A tryptophan on a surface loop stood out at the site studied here, among the histidines and acidic side chains of the bacterial metal-dependent hydrolase YfiT. The binder was a helical miniprotein of 63 residues. All structures and binding effects described here were computed, not measured, and may be mistaken.

Target sequence: MTHTERLRKIEAYGQAYDKLIAALPQFPREMWQYRAGPEGWTIHEIIVHIADSEANSYARCRRCIAEPGLTVMAYDETAWARKLNYHAQSPEAALELFKQLRAASYHLIKTLPETAWANTIAHPENGVMTLDDWLDVYARHAPDHIAQMQEVYAAWHAQQV

Starting binder sequence: MPFRHLGRRVYNVALVTYGYDPLREYLRELRREYDAAAADGSLSPEDLAALRAEVKEVFKALV

Folding the sequences together gives this model.
Amino acid sequence: MTHTERLRKIEAYGQAYDKLIAALPQFPREMWQYRAGPEGWTIHEIIVHIADSEANSYARCRRCIAEPGLTVMAYDETAWARKLNYHAQSPEAALELFKQLRAASYHLIKTLPETAWANTIAHPENGVMTLDDWLDVYARHAPDHIAQMQEVYAAWHAQQV
Amino acid sequence: MPFRHLGRRVYNVALVTYGYDPLREYLRELRREYDAAAADGSLSPEDLAALRAEVKEVFKALV
């Protein structure tokens, strides 16, 4: 990753909450629990997942910076959505949690020396990841979930005929 | 096998319809394939790198 490309991704990373909030009005609240397929996720579940995923990324980031070379935990997103009853959780509380966790990590990563970006962690499913790899994943995470929400909305809208 | 050599949009459509489980199984399959090829040298460096890149792309779709 070039220095210029990294700076672009850091700023995209820092803008994610504002972009998510700006996108949510596309999706009428009445359809937030609509499920396109029996195993697919609802917009409500995606919002709560974004917060829980950010909590996991928060820890992975800090381990990569402070304790490089260690294995981090994977987690089962489906088991979390089902066993933690995401539909009973507040989307508003999840959005606030995401905002705070993302802001803390954004301000931390803006201060890092160039050498820190080559630090690694090992992920059981993905393998060895640099801090640059971590940034590449999480700079796209909220935009990718907004696109997923748009597909859920499109499926719901098609059924309104 | 649910997905092979697929683009990001296909992963997103699959997530809407089938959820995370089929895509995670695809990631596990790709990782087994990558680990085996890396260990036995059965792929060229170029093909091994392409397989590693697919693992990374599927992982990004799962998080």

Each variant was made from the parent sequence, meaning the best design up to that point, and was compared with it. Substituted residues always belong to the binder, and the partners they touch belong to the target.

The first variant, Tyr20→Arg, changed a residue in the binder's second helix that lay against Trp41 and Glu77. The modelled interface improved, and this became the parent sequence. Arginine kept the packing and added a salt bridge to Glu77, which probably explains the gain. The binder's Asp21 also lost a hydrogen bond to Thr78 but escaped an unfavorable approach to the target's Asp76.

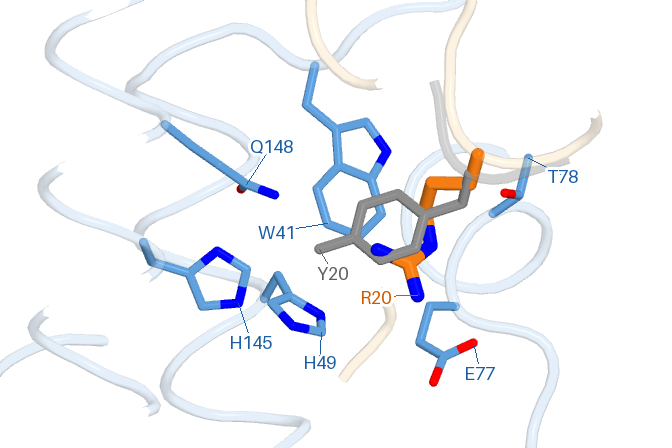
Tyr20→Arg near Trp41, His49 and Glu77, with the old side chain gray, the new one orange and target residues blue. In every panel, a dashed line is a polar contact in that particular model; the text follows the consensus of the predictions, so the two can differ.

Lys56→Arg exchanged one positive side chain for another in the third helix, where lysine formed a salt bridge with Asp133. The variant ranked about level with the parent sequence and was not kept. Arginine made the same bridge, so it apparently offered nothing new.

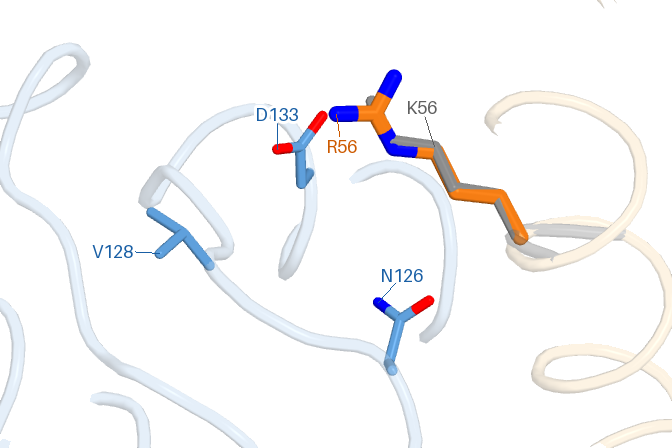
Lys56→Arg beside the target's Asn126, Val128 and Asp133.

Next came Arg20→Met + Arg31→Asn + Arg52→Pro. Besides Arg20's hold on Trp41 and Glu77, this involved Arg31, hydrogen-bonded to the backbone of Pro124 and Glu125, and Arg52, bonded to Asn126 and Val128. By the model, the variant was far less likely to bind, and it could not be placed reliably on the target. Lost polar contacts and a proline within a helix were both plausible causes.

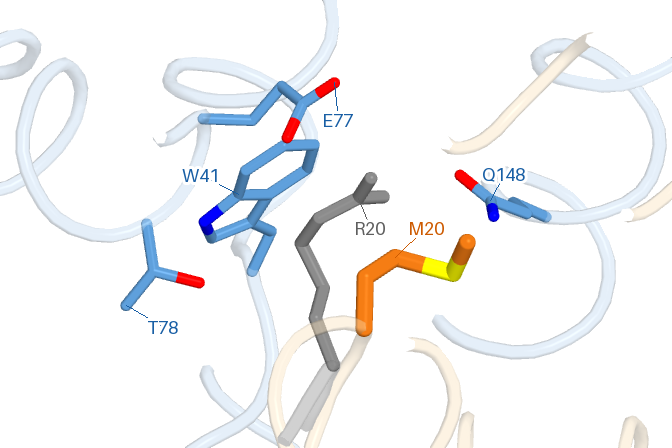
Arg20→Met near the target's Trp41 and Glu77, with the variant superimposed on the parent's pose.

Arg52→Leu altered one of those positions alone, replacing the side chain that hydrogen-bonded to Asn126 and to the backbone of Asn126 and Val128. It ranked lower and was discarded. Leucine found no lasting partner, and the binder's Arg31 shifted its backbone bond from Pro124 to Asn126. Exposed backbone carbonyls need a hydrogen-bond donor, which a hydrocarbon side chain cannot supply.

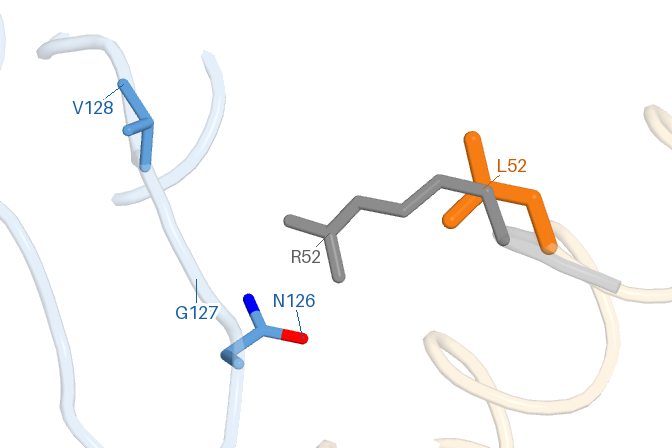
Arg52→Leu next to the target's Asn126, Gly127 and Val128.

Thr17→Phe + Gly19→Ser + Val55→Pro changed residues at the margins: Thr17 grazed Gly37 and Pro38, Gly19 grazed Glu39 and Gly40, and Val55 lay loosely by Glu125 and Asn126. The combination was expected to reduce affinity and was dropped. Phe17 reached Ala36 and Ala155, and Ser19 met Glu39, but the binder's Arg52 lost a bond to Asn126 and its Val63 left Val137. Proline may have distorted the third helix, although its effect was not isolated.

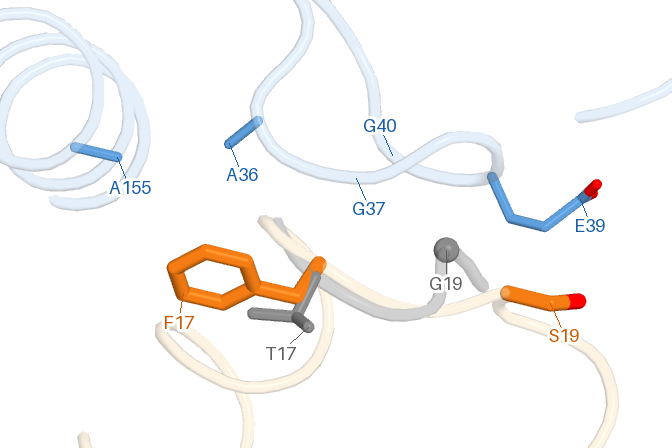
Thr17→Phe + Gly19→Ser near the target's Ala36, Glu39 and Ala155.

Arg9→Glu reversed the charge of a first-helix residue that formed a salt bridge with Glu151. Predicted binding was essentially unchanged, and the parent sequence stayed. Glutamate made no persistent contact, which suggested that the original bridge contributed little, as is common for ion pairs exposed to water.

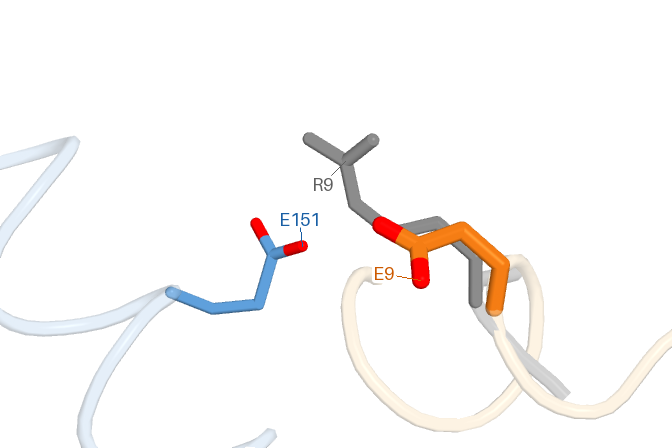
Arg9→Glu and the target's Glu151.

In Arg20→Trp + Phe59→Ala + Ala61→Ser, Arg20 had paired with Glu77, Phe59 had rested among His123, Asn126, Met129 and Val137, and Ala61 had only brushed Gln148. The modelled interface deteriorated sharply, so none of these was retained. Tryptophan packed against Trp41, His49 and Glu77 but could form no salt bridge. Ala59 reached only Asn126, and Ser61 had no regular partner. Losing the ion pair and emptying the phenylalanine's niche probably both mattered.

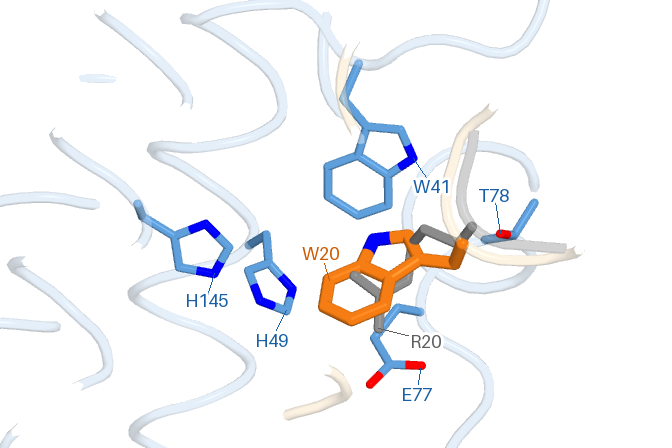
Arg20→Trp among the target's Trp41, His49 and Glu77.

Asn12→Ile + Thr17→Arg modified the first helix, where Asn12 leaned on Gln148 and Thr17 skimmed the loop at Gly37. This variant was predicted to bind more tightly and became the parent sequence. Isoleucine covered Ala147 as well as Gln148, whereas Arg17 hardly met the target. The binder's Val13 also settled against Glu151, and its Lys60 against Asp136. Better nonpolar packing at position 12 was a reasonable explanation, though neither substitution was tried alone.

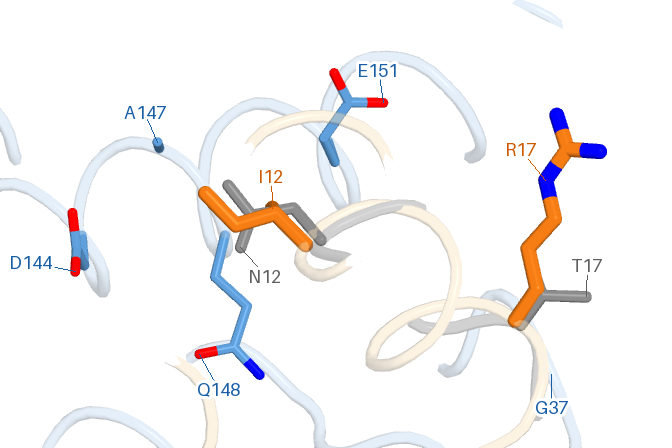
Asn12→Ile + Thr17→Arg with the target's Gly37, Ala147 and Gln148.

Val63→Leu enlarged the binder's last residue, which packed against Val137 and His141 while its backbone hydrogen-bonded to His141 and His145. The model judged it less likely to bind, and valine stayed. Leucine kept those bonds, added one to His49, and packed against Val137 and Tyr138 instead of His141. The contacts did not clearly explain the decline, though the larger side chain may have fitted less comfortably.

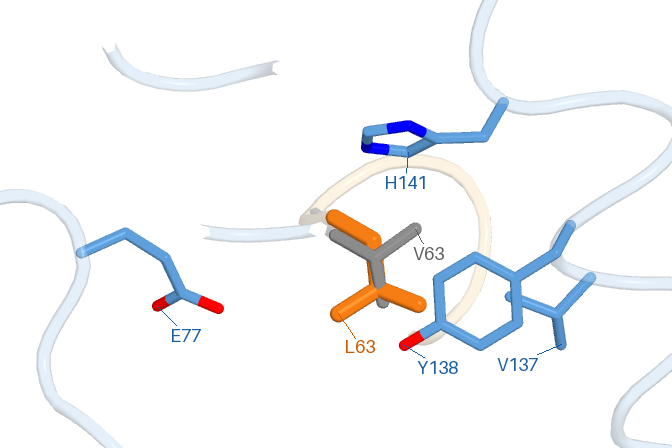
Val63→Leu beside the target's Val137, Tyr138 and His141.

Arg31→Ile + Lys56→Glu + Lys60→Gln replaced positive residues that engaged, respectively, the backbone of Pro124 and Glu125, Asp133, and Asp136. The variant ranked much lower and was set aside. Ile31 merely packed on Glu125, and Glu56 lost the link to Asp133. Gln60 hydrogen-bonded to Asp144 and the Val137 backbone but gave up the bridge to Asp136, while the binder's Phe59 slipped off Met129 and Val137. Stripping so much positive charge from a face opposite acidic residues was the likely problem.

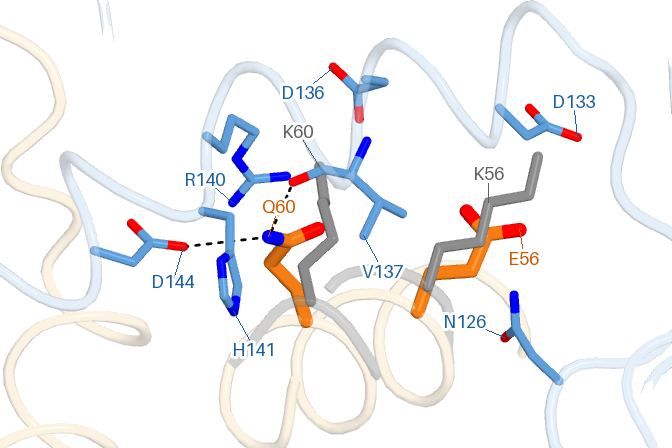
Lys60→Gln + Lys56→Glu near the target's Asp133, Asp136, Val137 and Asp144.

Ile12→Met + Arg24→Asp + Val63→Glu spanned the interface: Ile12 sat on Ala147 and Gln148, Arg24 bridged to Glu77 and Glu125, and Val63 lay against Val137 and His141. A large loss of affinity was predicted, and the variant was abandoned. No dependable arrangement of the complex emerged. Aspartate would have faced like charges, and glutamate would have brought a charge to a spot that had held a nonpolar group, but the individual effects could not be separated.

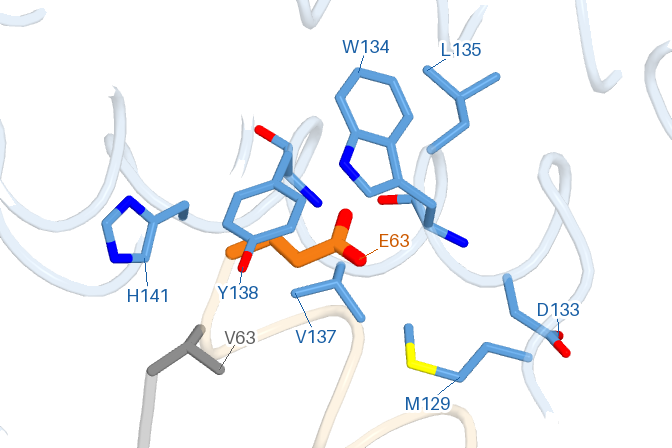
Val63→Glu near the target's Val137, Tyr138 and His141, with the variant overlaid on the parent's pose.

Lys56→His + Val63→Phe put rings in place of the lysine paired with Asp133 and the valine beside Val137 and His141. The pair was predicted to bind more weakly and was not adopted. His56 hydrogen-bonded to Asn126 and Asp136, but only packed against Asp133. Phe63, like leucine before it, traded packing on His141 for Tyr138. Either the missing salt bridge or the bulk at the terminus could have been responsible.

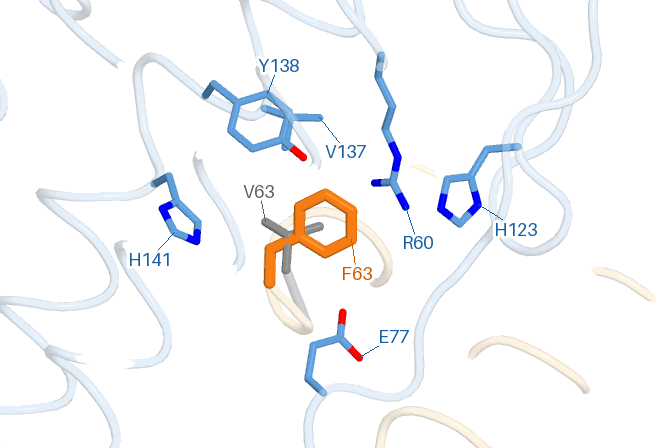
Val63→Phe among the target's His123, Val137, Tyr138 and His141.

Arg24→Leu + Lys60→Trp changed the partner of Glu77 and Glu125, together with the lysine that bridged to Asp136 and lay close to the like-charged Arg140. The modelled interface deteriorated, leaving the parent sequence in place. Leu24 scarcely reached Glu125, although the binder's Arg28 stepped in to pair with it. Trp60 lay across Asp136, Val137 and Arg140 without a salt bridge, and the binder's Phe59 lost touch with Val137. The extra surface apparently did not repay those losses.

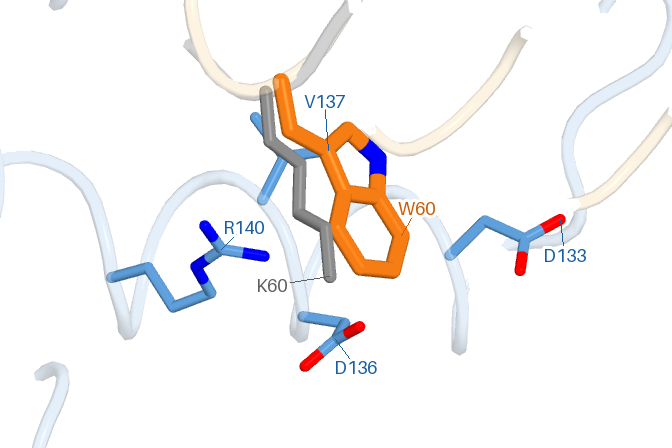
Lys60→Trp against the target's Asp136, Val137 and Arg140.

Leu6→Ala + Val13→Leu + Lys56→Arg combined a loop residue with no stable target contact, a valine resting on Glu151, and the lysine bridged to Asp133. It was expected to enhance affinity, and all three substitutions entered the parent sequence. Ala6 remained out of contact, Leu13 still rested on Glu151, and Arg56 now only brushed Asn126, Val128 and Asp133. These contacts did not account for the gain. Lys56→Arg alone had been neutral earlier, so the other changes may have contributed, perhaps through the helix-favoring nature of leucine at position 13.

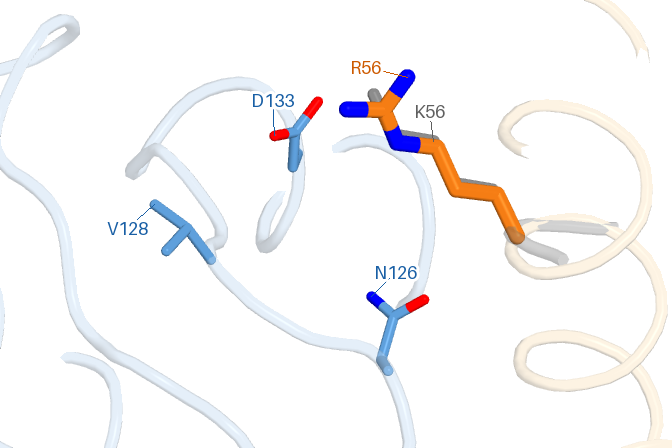
Lys56→Arg with the target's Asn126, Val128 and Asp133.

With Leu15→Met + Val16→Phe + Lys60→Tyr, the starting points were a leucine loosely near Gly40 and Gln148, a valine packed on Gln148, Glu151 and Val152, and the lysine paired with Asp136. This variant was much less likely to bind, by the model, and was rejected. Met15 stayed peripheral, and Tyr60 replaced the salt bridge with hydrogen bonds to Asp136 and the Asp133 backbone. Phe16 reached Ala36 but left Gln148, and the binder's Ile12 came away from Ala147 and Gln148. The larger ring at position 16 may have levered the first helix outward.

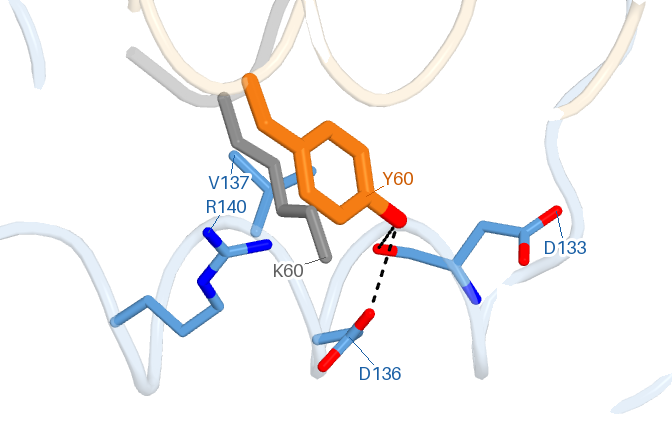
Lys60→Tyr near the target's Asp133, Asp136, Val137 and Arg140.

Arg24→Leu + Arg56→Lys + Lys60→Arg returned to Arg24, by now bridged to Asp76, Glu77 and Glu125, along with the lightly engaged Arg56 and the lysine at Asp136. The ranking hardly moved, and the parent sequence was retained. Lys56 regained the bridge to Asp133, Arg60 preserved the one to Asp136, and the binder's Arg28 again paired with Glu125. Arg24 was therefore replaceable in this setting, which hinted that tryptophan had been the costlier part of Arg24→Leu + Lys60→Trp.

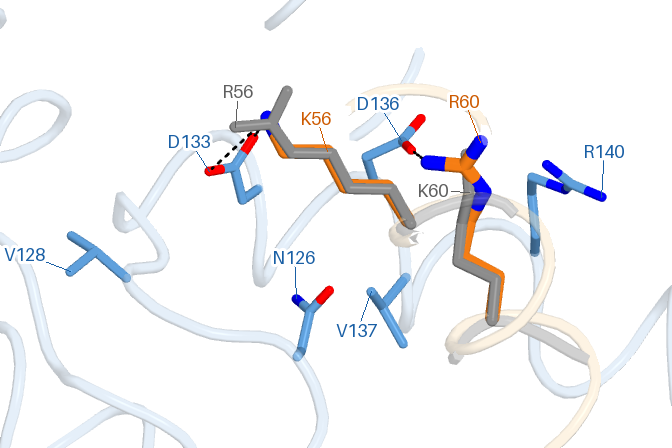
Lys60→Arg + Arg56→Lys facing the target's Asp133, Asp136 and Arg140.

Arg20→Asn + Arg31→Asp shortened the second-helix side chains that held Trp41 and Glu77 at one end and the backbone of Pro124 and Glu125 at the other. Binding was predicted to be far weaker, and the variant went no further. The model found no convincing placement for it. Asparagine could not form an ion pair, and aspartate could not donate hydrogen bonds to backbone carbonyls and might have been repelled by Glu125.

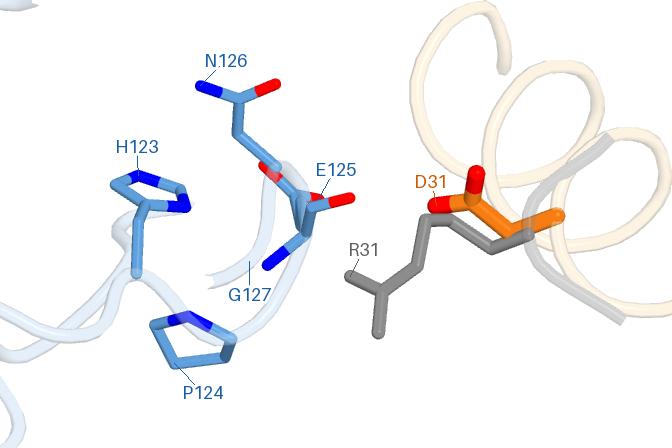
Arg31→Asp by the target's Pro124, Glu125 and Asn126, with the variant superimposed on the parent's pose.

Arg20→Ile + Arg56→Lys + Val63→Ile changed the arginine at Trp41 and Glu77, the arginine loosely near Asp133, and the terminal valine on Val137 and His141. It ranked lower and was not carried forward. Ile20 kept Trp41 but lost Glu77, Lys56 bridged to Asp133, and Ile63 added Tyr138 to the valine's contacts. The lost pairing with Glu77 seemed the likeliest cause, although extra bulk at position 63 may have shared in it.

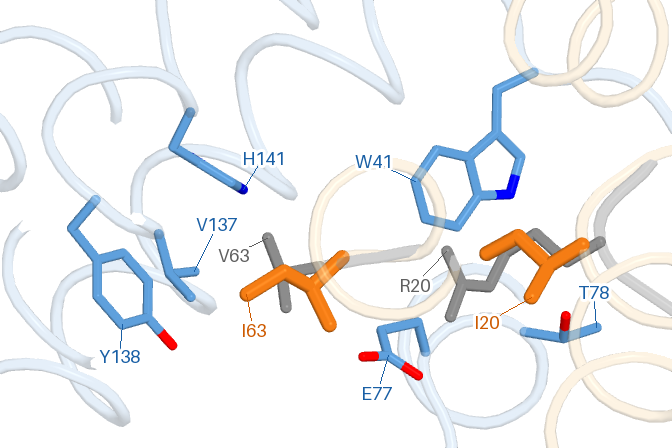
Val63→Ile + Arg20→Ile with the target's Trp41, Glu77, Val137, Tyr138 and His141.

The best design overall carried Leu6→Ala + Asn12→Ile + Val13→Leu + Thr17→Arg + Tyr20→Arg + Lys56→Arg. It ranked far higher than the starting binder, and its interface was predicted with confidence.

Final binder sequence: MPFRHAGRRVYILALVRYGRDPLREYLRELRREYDAAAADGSLSPEDLAALRAEVREVFKALV

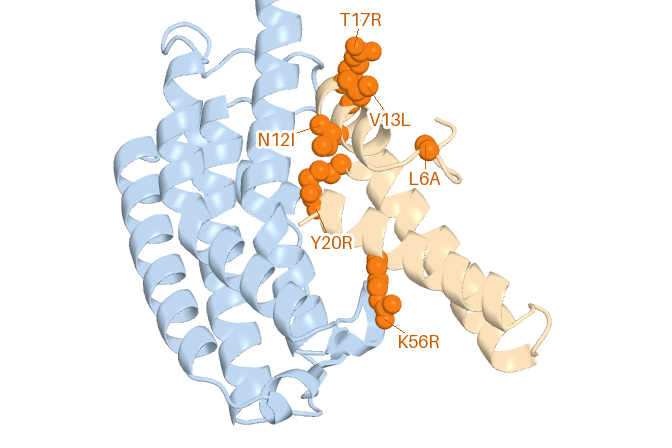
The final complex, with the target pale blue, the binder pale orange and side chains that differ from the start as orange spheres.

For this target, the predictions favored long, positive side chains on the binder at specific places. The clearest cases were Arg20, which lay against Trp41 while pairing with Glu77, and Arg52, which donated hydrogen bonds around Asn126 and Val128. Combined substitutions also pointed to Arg31 at the backbone of Pro124 and Glu125, and to lysine or arginine at position 60 opposite Asp136. Position 56 accepted either positive residue, and the salt bridges from positions 9 and 24 could be given up in some settings.

Nonpolar packing completed the favored interface. The binder's Ile12, Leu13 and Val16 lay along the target helix from Ala147 to Val152, and its Phe59 sat among His123, Met129 and Val137. A small valine ended the chain, with its backbone bonded to His49, His141 and His145. The predictions argued against enlarging that last residue or removing the positive charge at position 20 or 52. With less certainty, because these changes came only in combinations, they also disfavored acidic residues opposite the target's carboxylates, proline in the third helix, aromatic rings at positions 16 and 60, and a small side chain in place of Phe59.